Mutational analysis of a minibinder against the transcriptional repressor CtsR

The target was CtsR from Tissierellia, with this sequence, which may represent one domain of the protein: MAGLTSDIEKFLKALLENAQEGFVEIGRNDLATRFECSPSQINYVLSTRFTPYNGYLIESKRGGNGFIRIITIVEDEDDYINILLKFR

The starting design was a minibinder of 94 residues: SYELMRRARDALLRATDILAEVQGKDTEIARKVVPLIRLLVKYVKLKRNGGPQEAIEETKKQIREVVDELAKFPSVRPMVEVLREAVEALLAVQ

Folding the sequences together gives this model.
Amino acid sequence: MAGLTSDIEKFLKALLENAQEGFVEIGRNDLATRFECSPSQINYVLSTRFTPYNGYLIESKRGGNGFIRIITIVEDEDDYINILLKFR
Amino acid sequence: SYELMRRARDALLRATDILAEVQGKDTEIARKVVPLIRLLVKYVKLKRNGGPQEAIEETKKQIREVVDELAKFPSVRPMVEVLREAVEALLAVQ
């Protein structure tokens, strides 16, 4: 599970790093098939690793098993994260 | 300065709290909060790096405009007033 969670997270972050518009759209079922896991495991990764406090916004598309949109809130993620974490 | 960064953290945290609250519930509000967060980061960078005063003042104006727009949504108004307090404390830092 920990290795799977990390693998999914790394894949999605790589897609985001290569995305020109700062977001990606991907099917939740496509992710589950790719990683041979359940939709619940995908939801776990999204809800724990791609949060606004980590610099991400998740938007769900209409239609049940539709696409999710992962949006990077700030292009220079280091500035946002450093401000939130460094001055606790 | 430490004061600038402390106030920046508070303002960004309050904006991020709103985003977390509306995520998956109200896309219209979320899409207004994202530009606000970007403006807050821009403001901090301008202040830290000694950016042009005209850019600093314009960014302050833009931040206040978005906060005012967000306050029109009853579902988040209490959270927006907490955010406004943190924002004004940030914008007042020399």

Two binder helices lay against the target. Helix 1 ran from target residues Arg88 and Phe87, across the helical residues Leu84, Ile83 and Tyr80, to Tyr53, Pro52 and Leu57. Helix 2 faced the target's strand residues Glu59, Arg69 and Thr72, its loop residues Ile73 and Val74, and Asp79 and Tyr80. All structures and binding outcomes described here were computed, and none was measured. Each mutant was made from the best design so far and compared with it.

1. Leu13Met was predicted to be neutral. In binder helix 1, leucine had packed against target Tyr53; the longer, more flexible methionine kept this contact and also reached target Leu84. The position appeared to accept either hydrophobic side chain, and the starting design was retained.

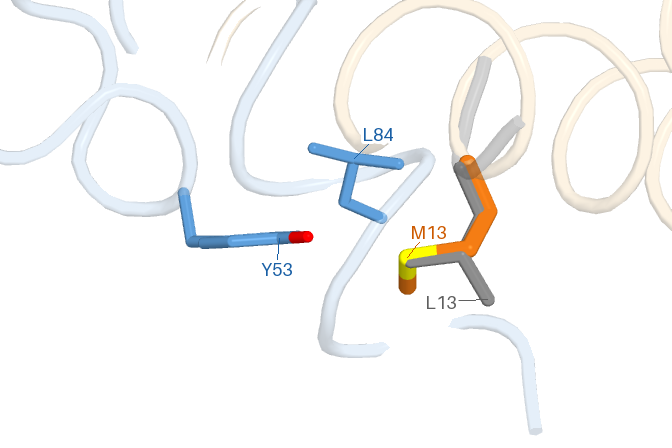
Leu13Met beside target Tyr53 and Leu84, with the old side chain in gray, the new one in orange and target residues in blue. Each close-up shows one of several predicted models, with close polar atoms joined by dashes; the discussion ignores those that don't recur across predictions.

2. With Arg31Tyr+Val44Ile, both in helix 2, the modelled interface improved. Binder Arg31 had formed a salt bridge with target Glu59 but lay near the like charge of target Arg69. Tyrosine instead packed against target Leu57, Glu59 and Ile71 and hydrogen-bonded to Arg69, so a neutral ring with a polar tip plausibly suited this mixed surface. Binder Ile44 settled against target Ile83, which valine had only grazed, and binder Thr27 gained a hydrogen bond to target Glu59. The mutations' separate contributions were unknown, and both were carried forward.

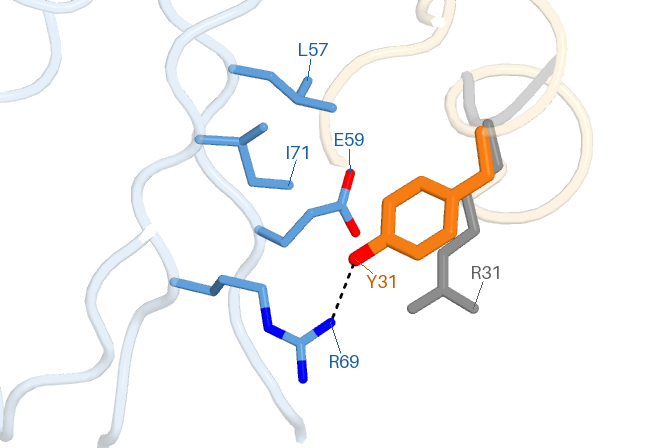
Arg31Tyr with target Leu57, Glu59, Arg69 and Ile71.

3. Ala8Val+Tyr31Glu was expected to reduce affinity. Valine in helix 1 packed against target Ile83 more fully than alanine, although binder Ile44 lost its contact there. Binder Glu31 gave up the ring's packing and hydrogen bond and placed a negative charge near target Glu59. These losses and the repulsion were the likelier cause, and the mutant was discarded.

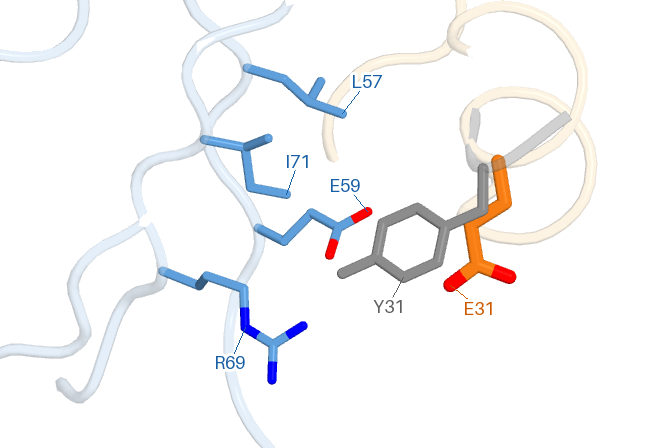
Tyr31Glu with target Leu57, Glu59, Arg69 and Ile71.

4. Thr16Ser+Gln23Lys, in helix 1, was predicted to be strongly deleterious. Serine kept threonine's hydrogen bond to target Tyr80 and its contact with Tyr53 but, lacking the methyl group, no longer packed against target Pro52. Binder Gln23 had rested on target Pro52 and Leu57 and hydrogen-bonded to the backbone of Ile58, whereas lysine merely brushed Ile58. Binder Ala20, Thr27 and Tyr31 also lost contacts, suggesting that the whole region had loosened. Neither mutation was kept.

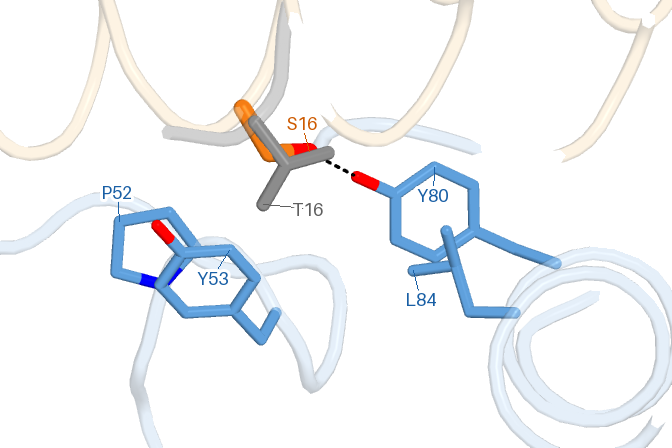
Thr16Ser with target Pro52, Tyr53, Tyr80 and Leu84.

5. Ala20Gln left predicted affinity about the same. Both side chains packed from helix 1 against target Pro52 and Tyr53. There was evidently room for a longer residue, but its amide found no hydrogen-bond partner on the target, and alanine stayed.

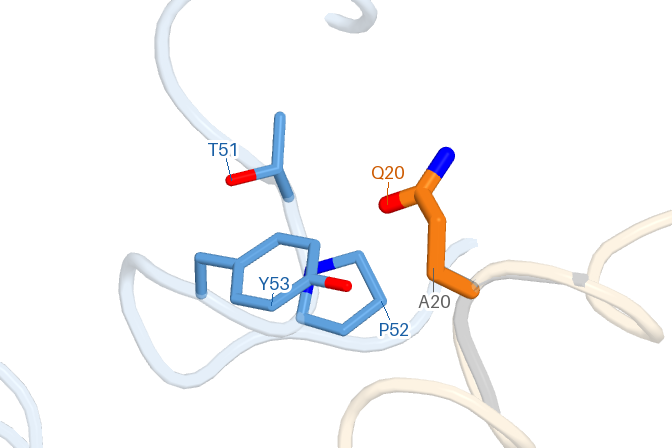
Ala20Gln with target Thr51, Pro52 and Tyr53.

6. The modelled interface deteriorated sharply with Thr16Leu+Asp17Glu. Binder Leu16 packed against target Pro52, Tyr53, Tyr80 and Leu84, but had no hydroxyl to bond with Tyr80. Binder Glu17, one methylene longer than aspartate, lost the hydrogen bond to target Tyr53 and made no lasting contact. Binder Leu12, Leu19 and Ala20 also lost packing. Added bulk apparently did not compensate for the missing polar interactions, and the pair was dropped.

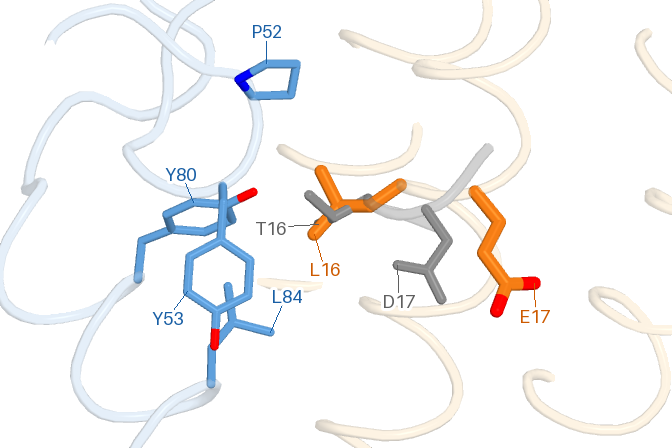
Thr16Leu+Asp17Glu with target Pro52, Tyr53, Tyr80 and Leu84.

7. Thr16Ser+Tyr31Val was expected to reduce affinity greatly. This time binder Ser16 preserved threonine's contacts with target Pro52, Tyr53 and Tyr80. Binder Val31, however, made no steady contact, and the hydrogen bond from binder Thr27 to target Glu59 disappeared. The contacts pointed to valine being too short to replace the ring, although a cost from serine could not be excluded. The mutant was not retained.

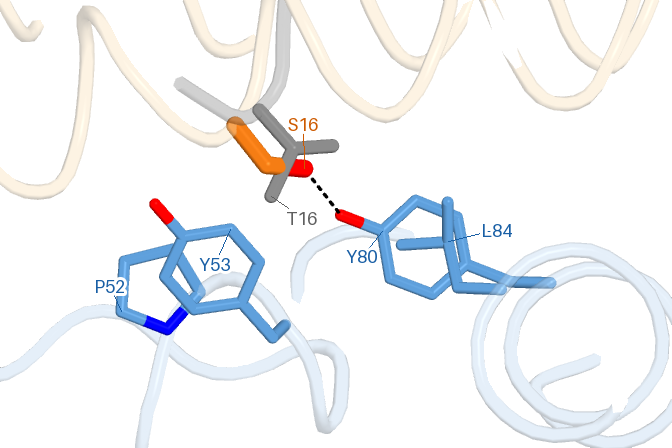
Thr16Ser with target Pro52, Tyr53, Tyr80 and Leu84.

8. Asp17Pro+Ala20Val was predicted to be deleterious. Proline scarcely reached target Tyr53, to which aspartate had hydrogen-bonded, while valine packed against target Pro52 and Tyr53 as alanine had. Farther along helix 1, binder Arg9 lost its bond to the backbone of target Leu84. Proline lacks a backbone NH and valine has a low helix propensity, so either might also have disturbed the helix. Both were set aside.

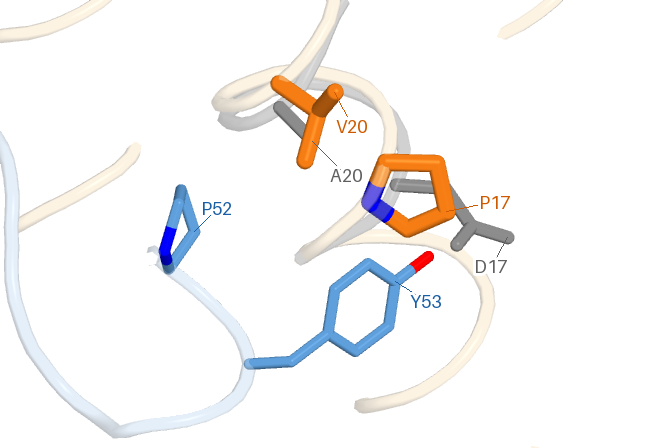
Asp17Pro+Ala20Val with target Pro52 and Tyr53.

9. For Leu13Thr+Ala30Val, the modelled interface deteriorated. Binder Leu13 packed against target Leu84 in the best design so far, and the shorter, more polar threonine hardly reached it. Valine in helix 2 kept alanine's contact with target Leu57, while binder Arg9, Ala20 and Thr27 lost interactions. Given the tolerance of methionine, position 13 may have needed a long hydrophobic side chain, but its effect was not isolated. Neither change was adopted.

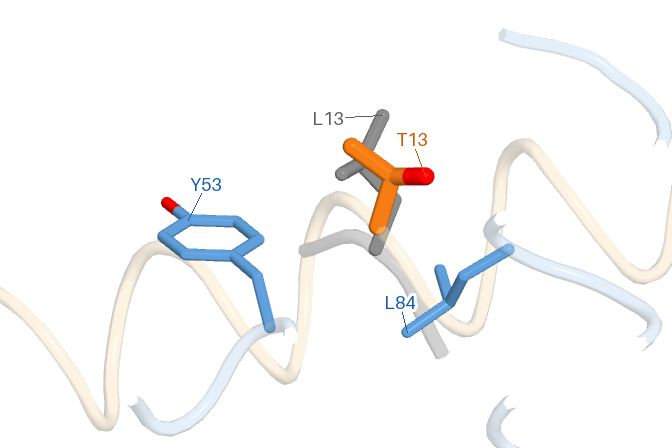
Leu13Thr with target Tyr53 and Leu84.

10. A large fall in affinity was predicted for Gln23Ser+Arg38Val. Serine only skimmed target Leu57 and Ile58, losing glutamine's packing and backbone hydrogen bond. In helix 2, Arg38 had packed against target Ile73 and hydrogen-bonded to the backbone of Thr72 and Ile73; valine retained only a glancing contact with Ile73. Both replacements seemed too short to reach the target's main chain, and the mutant was discarded.

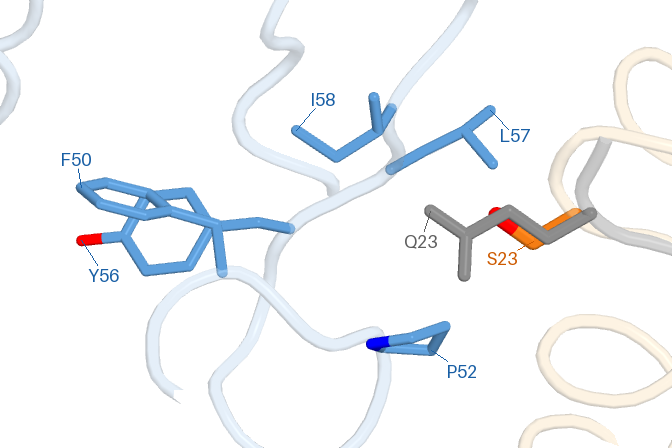
Gln23Ser with target Phe50, Pro52, Tyr56, Leu57 and Ile58.

11. Thr16Leu+Ala20Val was expected to reduce affinity. Both new side chains still packed against target Pro52 and Tyr53, but position 16 lost its hydrogen bond to target Tyr80, and binder Leu12 lost its packing on that ring. The same losses had accompanied Leu16 in mutant 6, suggesting that threonine's hydroxyl and compact shape suited Tyr80 better. Valine's share remained uncertain, and the pair was not kept.

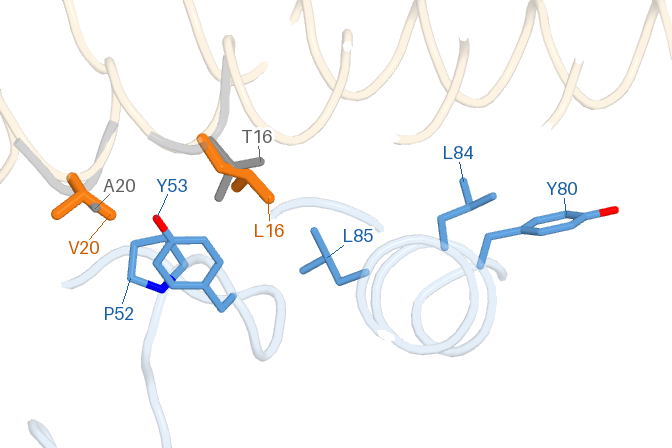
Thr16Leu+Ala20Val with target Pro52, Tyr53, Tyr80, Leu84 and Leu85.

12. Arg9Lys+Leu19Phe, in helix 1, was predicted to be highly deleterious. Binder Arg9 had packed against target Ile83, Phe87 and Arg88 and bonded to the backbone of Leu84, while binder Leu19 had lain against target Pro52, Leu57 and Ile73. The mutant could not be placed reliably on the target, so contacts offered no explanation. Loss of the guanidinium group and crowding by phenylalanine were both possible causes. The original residues stayed.

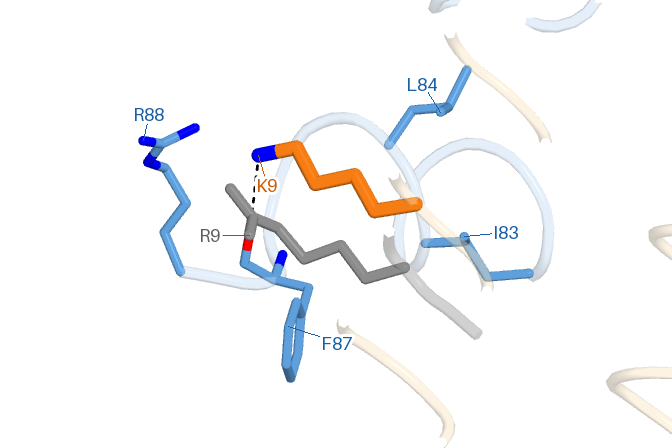
Arg9Lys with target Ile83, Leu84, Phe87 and Arg88.

13. Gly24Tyr+Thr27Ile was expected to enhance affinity. In the binder loop between the helices, glycine had lightly touched target Glu59, and tyrosine touched target Ile58 just as lightly. At the start of helix 2, isoleucine replaced threonine's hydrogen bond to target Glu59 with packing against that residue. Covering the nonpolar part of the glutamate or stiffening the loop may have helped, but these modest contact changes did not clearly explain the gain. Both mutations entered the best design so far.

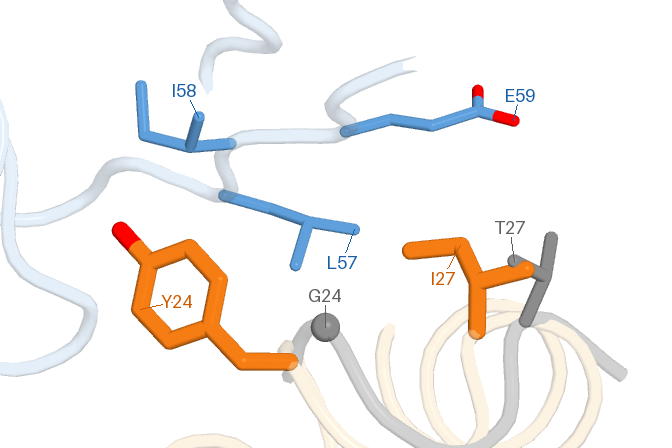
Gly24Tyr+Thr27Ile with target Leu57, Ile58 and Glu59.

14. The modelled interface was neither better nor worse with Val34Leu. Valine in helix 2 had made only marginal contact with target Leu57 and Ile73, whereas leucine packed against Ile73. However, binder Arg38 lost its packing on Ile73, and binder Ala30 and Tyr2 lost theirs on target Leu57 and Phe87, respectively. The larger side chain seemed to trade one contact for others, and valine was retained.

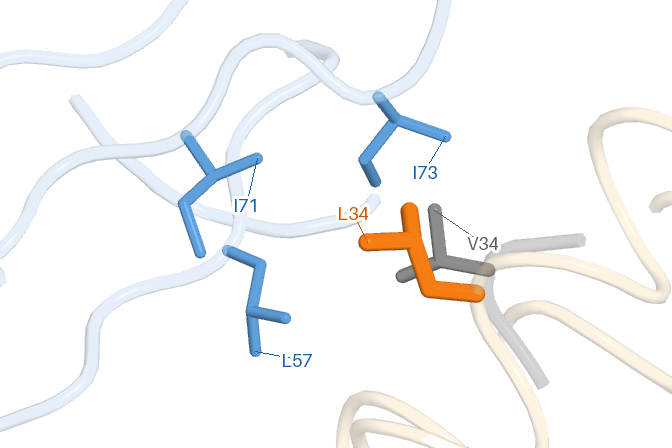
Val34Leu with target Leu57, Ile71 and Ile73.

15. Arg9Met+Arg38Trp was predicted to be deleterious. Binder Met9 still packed against target Ile83 and Phe87 and removed a like-charge approach to target Arg88, but lost packing on Leu84 and Arg88 and the backbone hydrogen bonds to Leu84 and Phe87. Binder Trp38 bonded to the backbone of target Ile73 but no longer to Thr72. Arginine's reach and multiple hydrogen-bond donors probably mattered at one or both positions, and both arginines were kept.

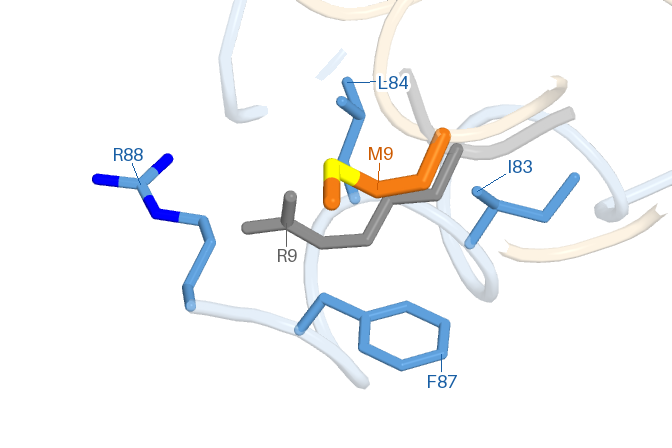
Arg9Met with target Ile83, Leu84, Phe87 and Arg88.

16. Predicted affinity fell with Leu12Asn+Ala20Val. Leucine in helix 1 had packed against target Tyr80 and Ile83, whereas asparagine contacted Leu84 instead. Binder Val20 kept alanine's contacts. Binder Val41 and Lys45 gained packing, but binder Tyr2 and Met5 lost target Phe87, and binder Arg9 lost target Ile83. A polar amide probably fitted this hydrophobic patch poorly, although Val20 may have contributed. The mutant was dropped.

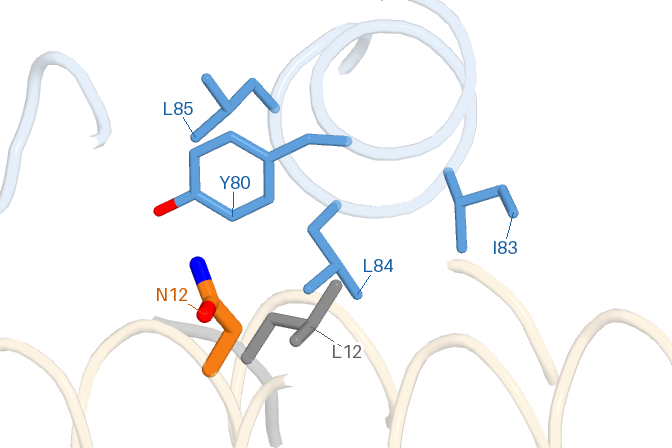
Leu12Asn with target Tyr80, Ile83, Leu84 and Leu85.

17. Val41Tyr was predicted to be beneficial. Valine in helix 2 had packed against target Tyr80; tyrosine extended across target Val74, Glu75, Asp79 and Ile83 and hydrogen-bonded to Asp79. Binder Lys45 and Arg48 gained salt bridges with target Glu75 and Asp79, respectively, although binder Leu19 lost some packing and binder Arg9 a backbone bond. As a single mutation, it could be credited with the gain, probably because the ring covered nonpolar surface while its hydroxyl met a carboxylate. It was carried forward.

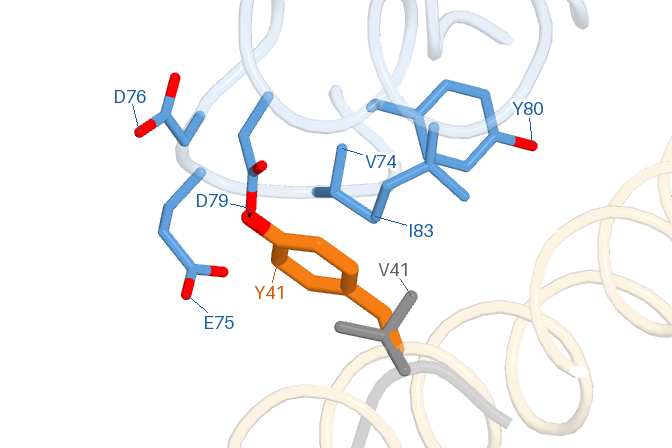
Val41Tyr with target Val74, Glu75, Asp76, Asp79, Tyr80 and Ile83.

18. The modelled interface deteriorated with Ala20Val+Tyr41Val. Binder Val20 again matched alanine's contacts. Binder Val41 returned to target Tyr80, giving up the ring's broad packing and its bond to Asp79, and the salt bridge between binder Lys45 and target Glu75 disappeared. Contacts gained by binder Arg9, Leu19 and Tyr24 apparently did not compensate. The result agreed with mutant 17, and neither mutation was kept.

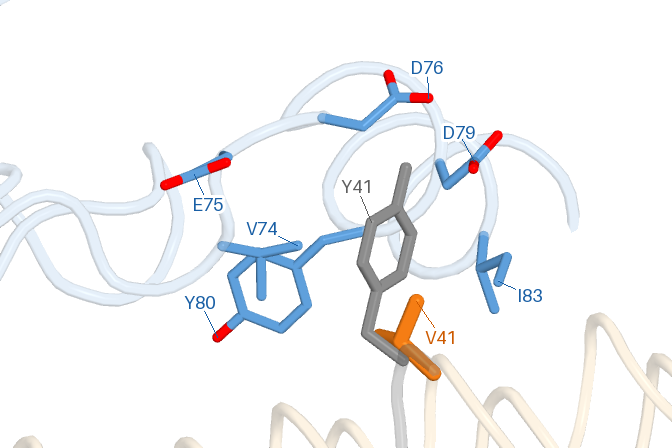
Tyr41Val with target Val74, Glu75, Asp76, Asp79, Tyr80 and Ile83.

19. Ile27Tyr was predicted to be neutral. Tyrosine kept isoleucine's packing against target Glu59 and added packing and a backbone hydrogen bond at target Ile58. Binder Leu19, Gln23 and Tyr24 also gained contacts, while binder Leu12 lost target Leu84. The contacts did not explain why this richer interface brought no predicted gain, and isoleucine remained.

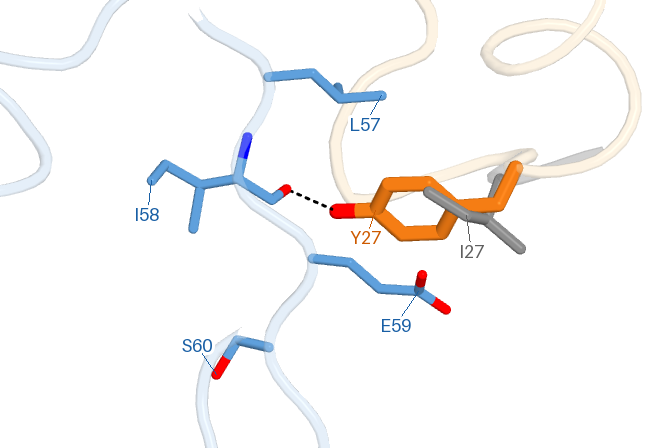
Ile27Tyr with target Leu57, Ile58, Glu59 and Ser60.

The best design overall was mutant 17, which carried Gly24Tyr+Thr27Ile+Arg31Tyr+Val41Tyr+Val44Ile. Its interface was modelled with confidence, and its predicted binding was far better than that of the starting design.

Its sequence was: SYELMRRARDALLRATDILAEVQYKDIEIAYKVVPLIRLLYKYIKLKRNGGPQEAIEETKKQIREVVDELAKFPSVRPMVEVLREAVEALLAVQ

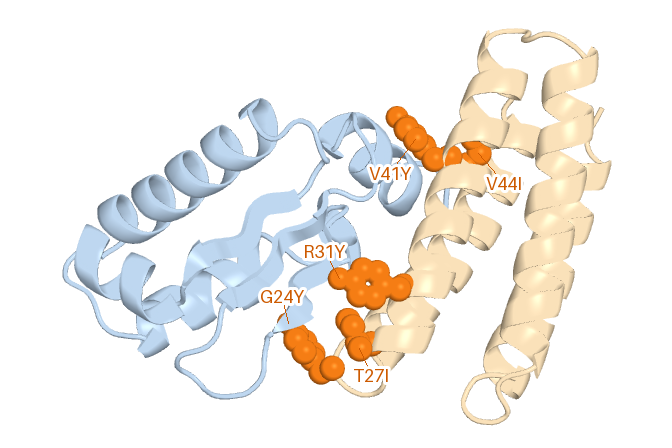
The final complex, with the target in pale blue, the binder in pale orange and side chains that differ from the start as orange spheres.

Along binder helix 1, the predictions favored hydrophobic side chains at positions 5, 12 and 13 against the target surface formed by Tyr53, Tyr80, Ile83, Leu84 and Phe87. They also favored retaining binder Thr16 and Asp17 as hydrogen-bond partners for target Tyr80 and Tyr53, binder Leu19 and Gln23 beside target Pro52, and binder Arg9 reaching the target backbone at Leu84. Along helix 2, they favored Arg38 against the backbone of target Thr72 and Ile73, isoleucine or tyrosine at position 27 over target Glu59, and tyrosines at 31 and 41, where nonpolar target surface adjoined charged groups. Binder Lys45 and Arg48 complemented the acidic target residues Glu75 and Asp79.

The predictions disfavored mutants with an acidic residue at binder position 31, short side chains at 23, 31, 38 or 41, polar ones at 12 or 13, or proline at 17. Every mutant containing Val20 or replacing Arg9 or Thr16 also fared worse. Most of these preferences came from paired mutations and were therefore tentative; only the predicted benefit of Tyr41 was shown in isolation.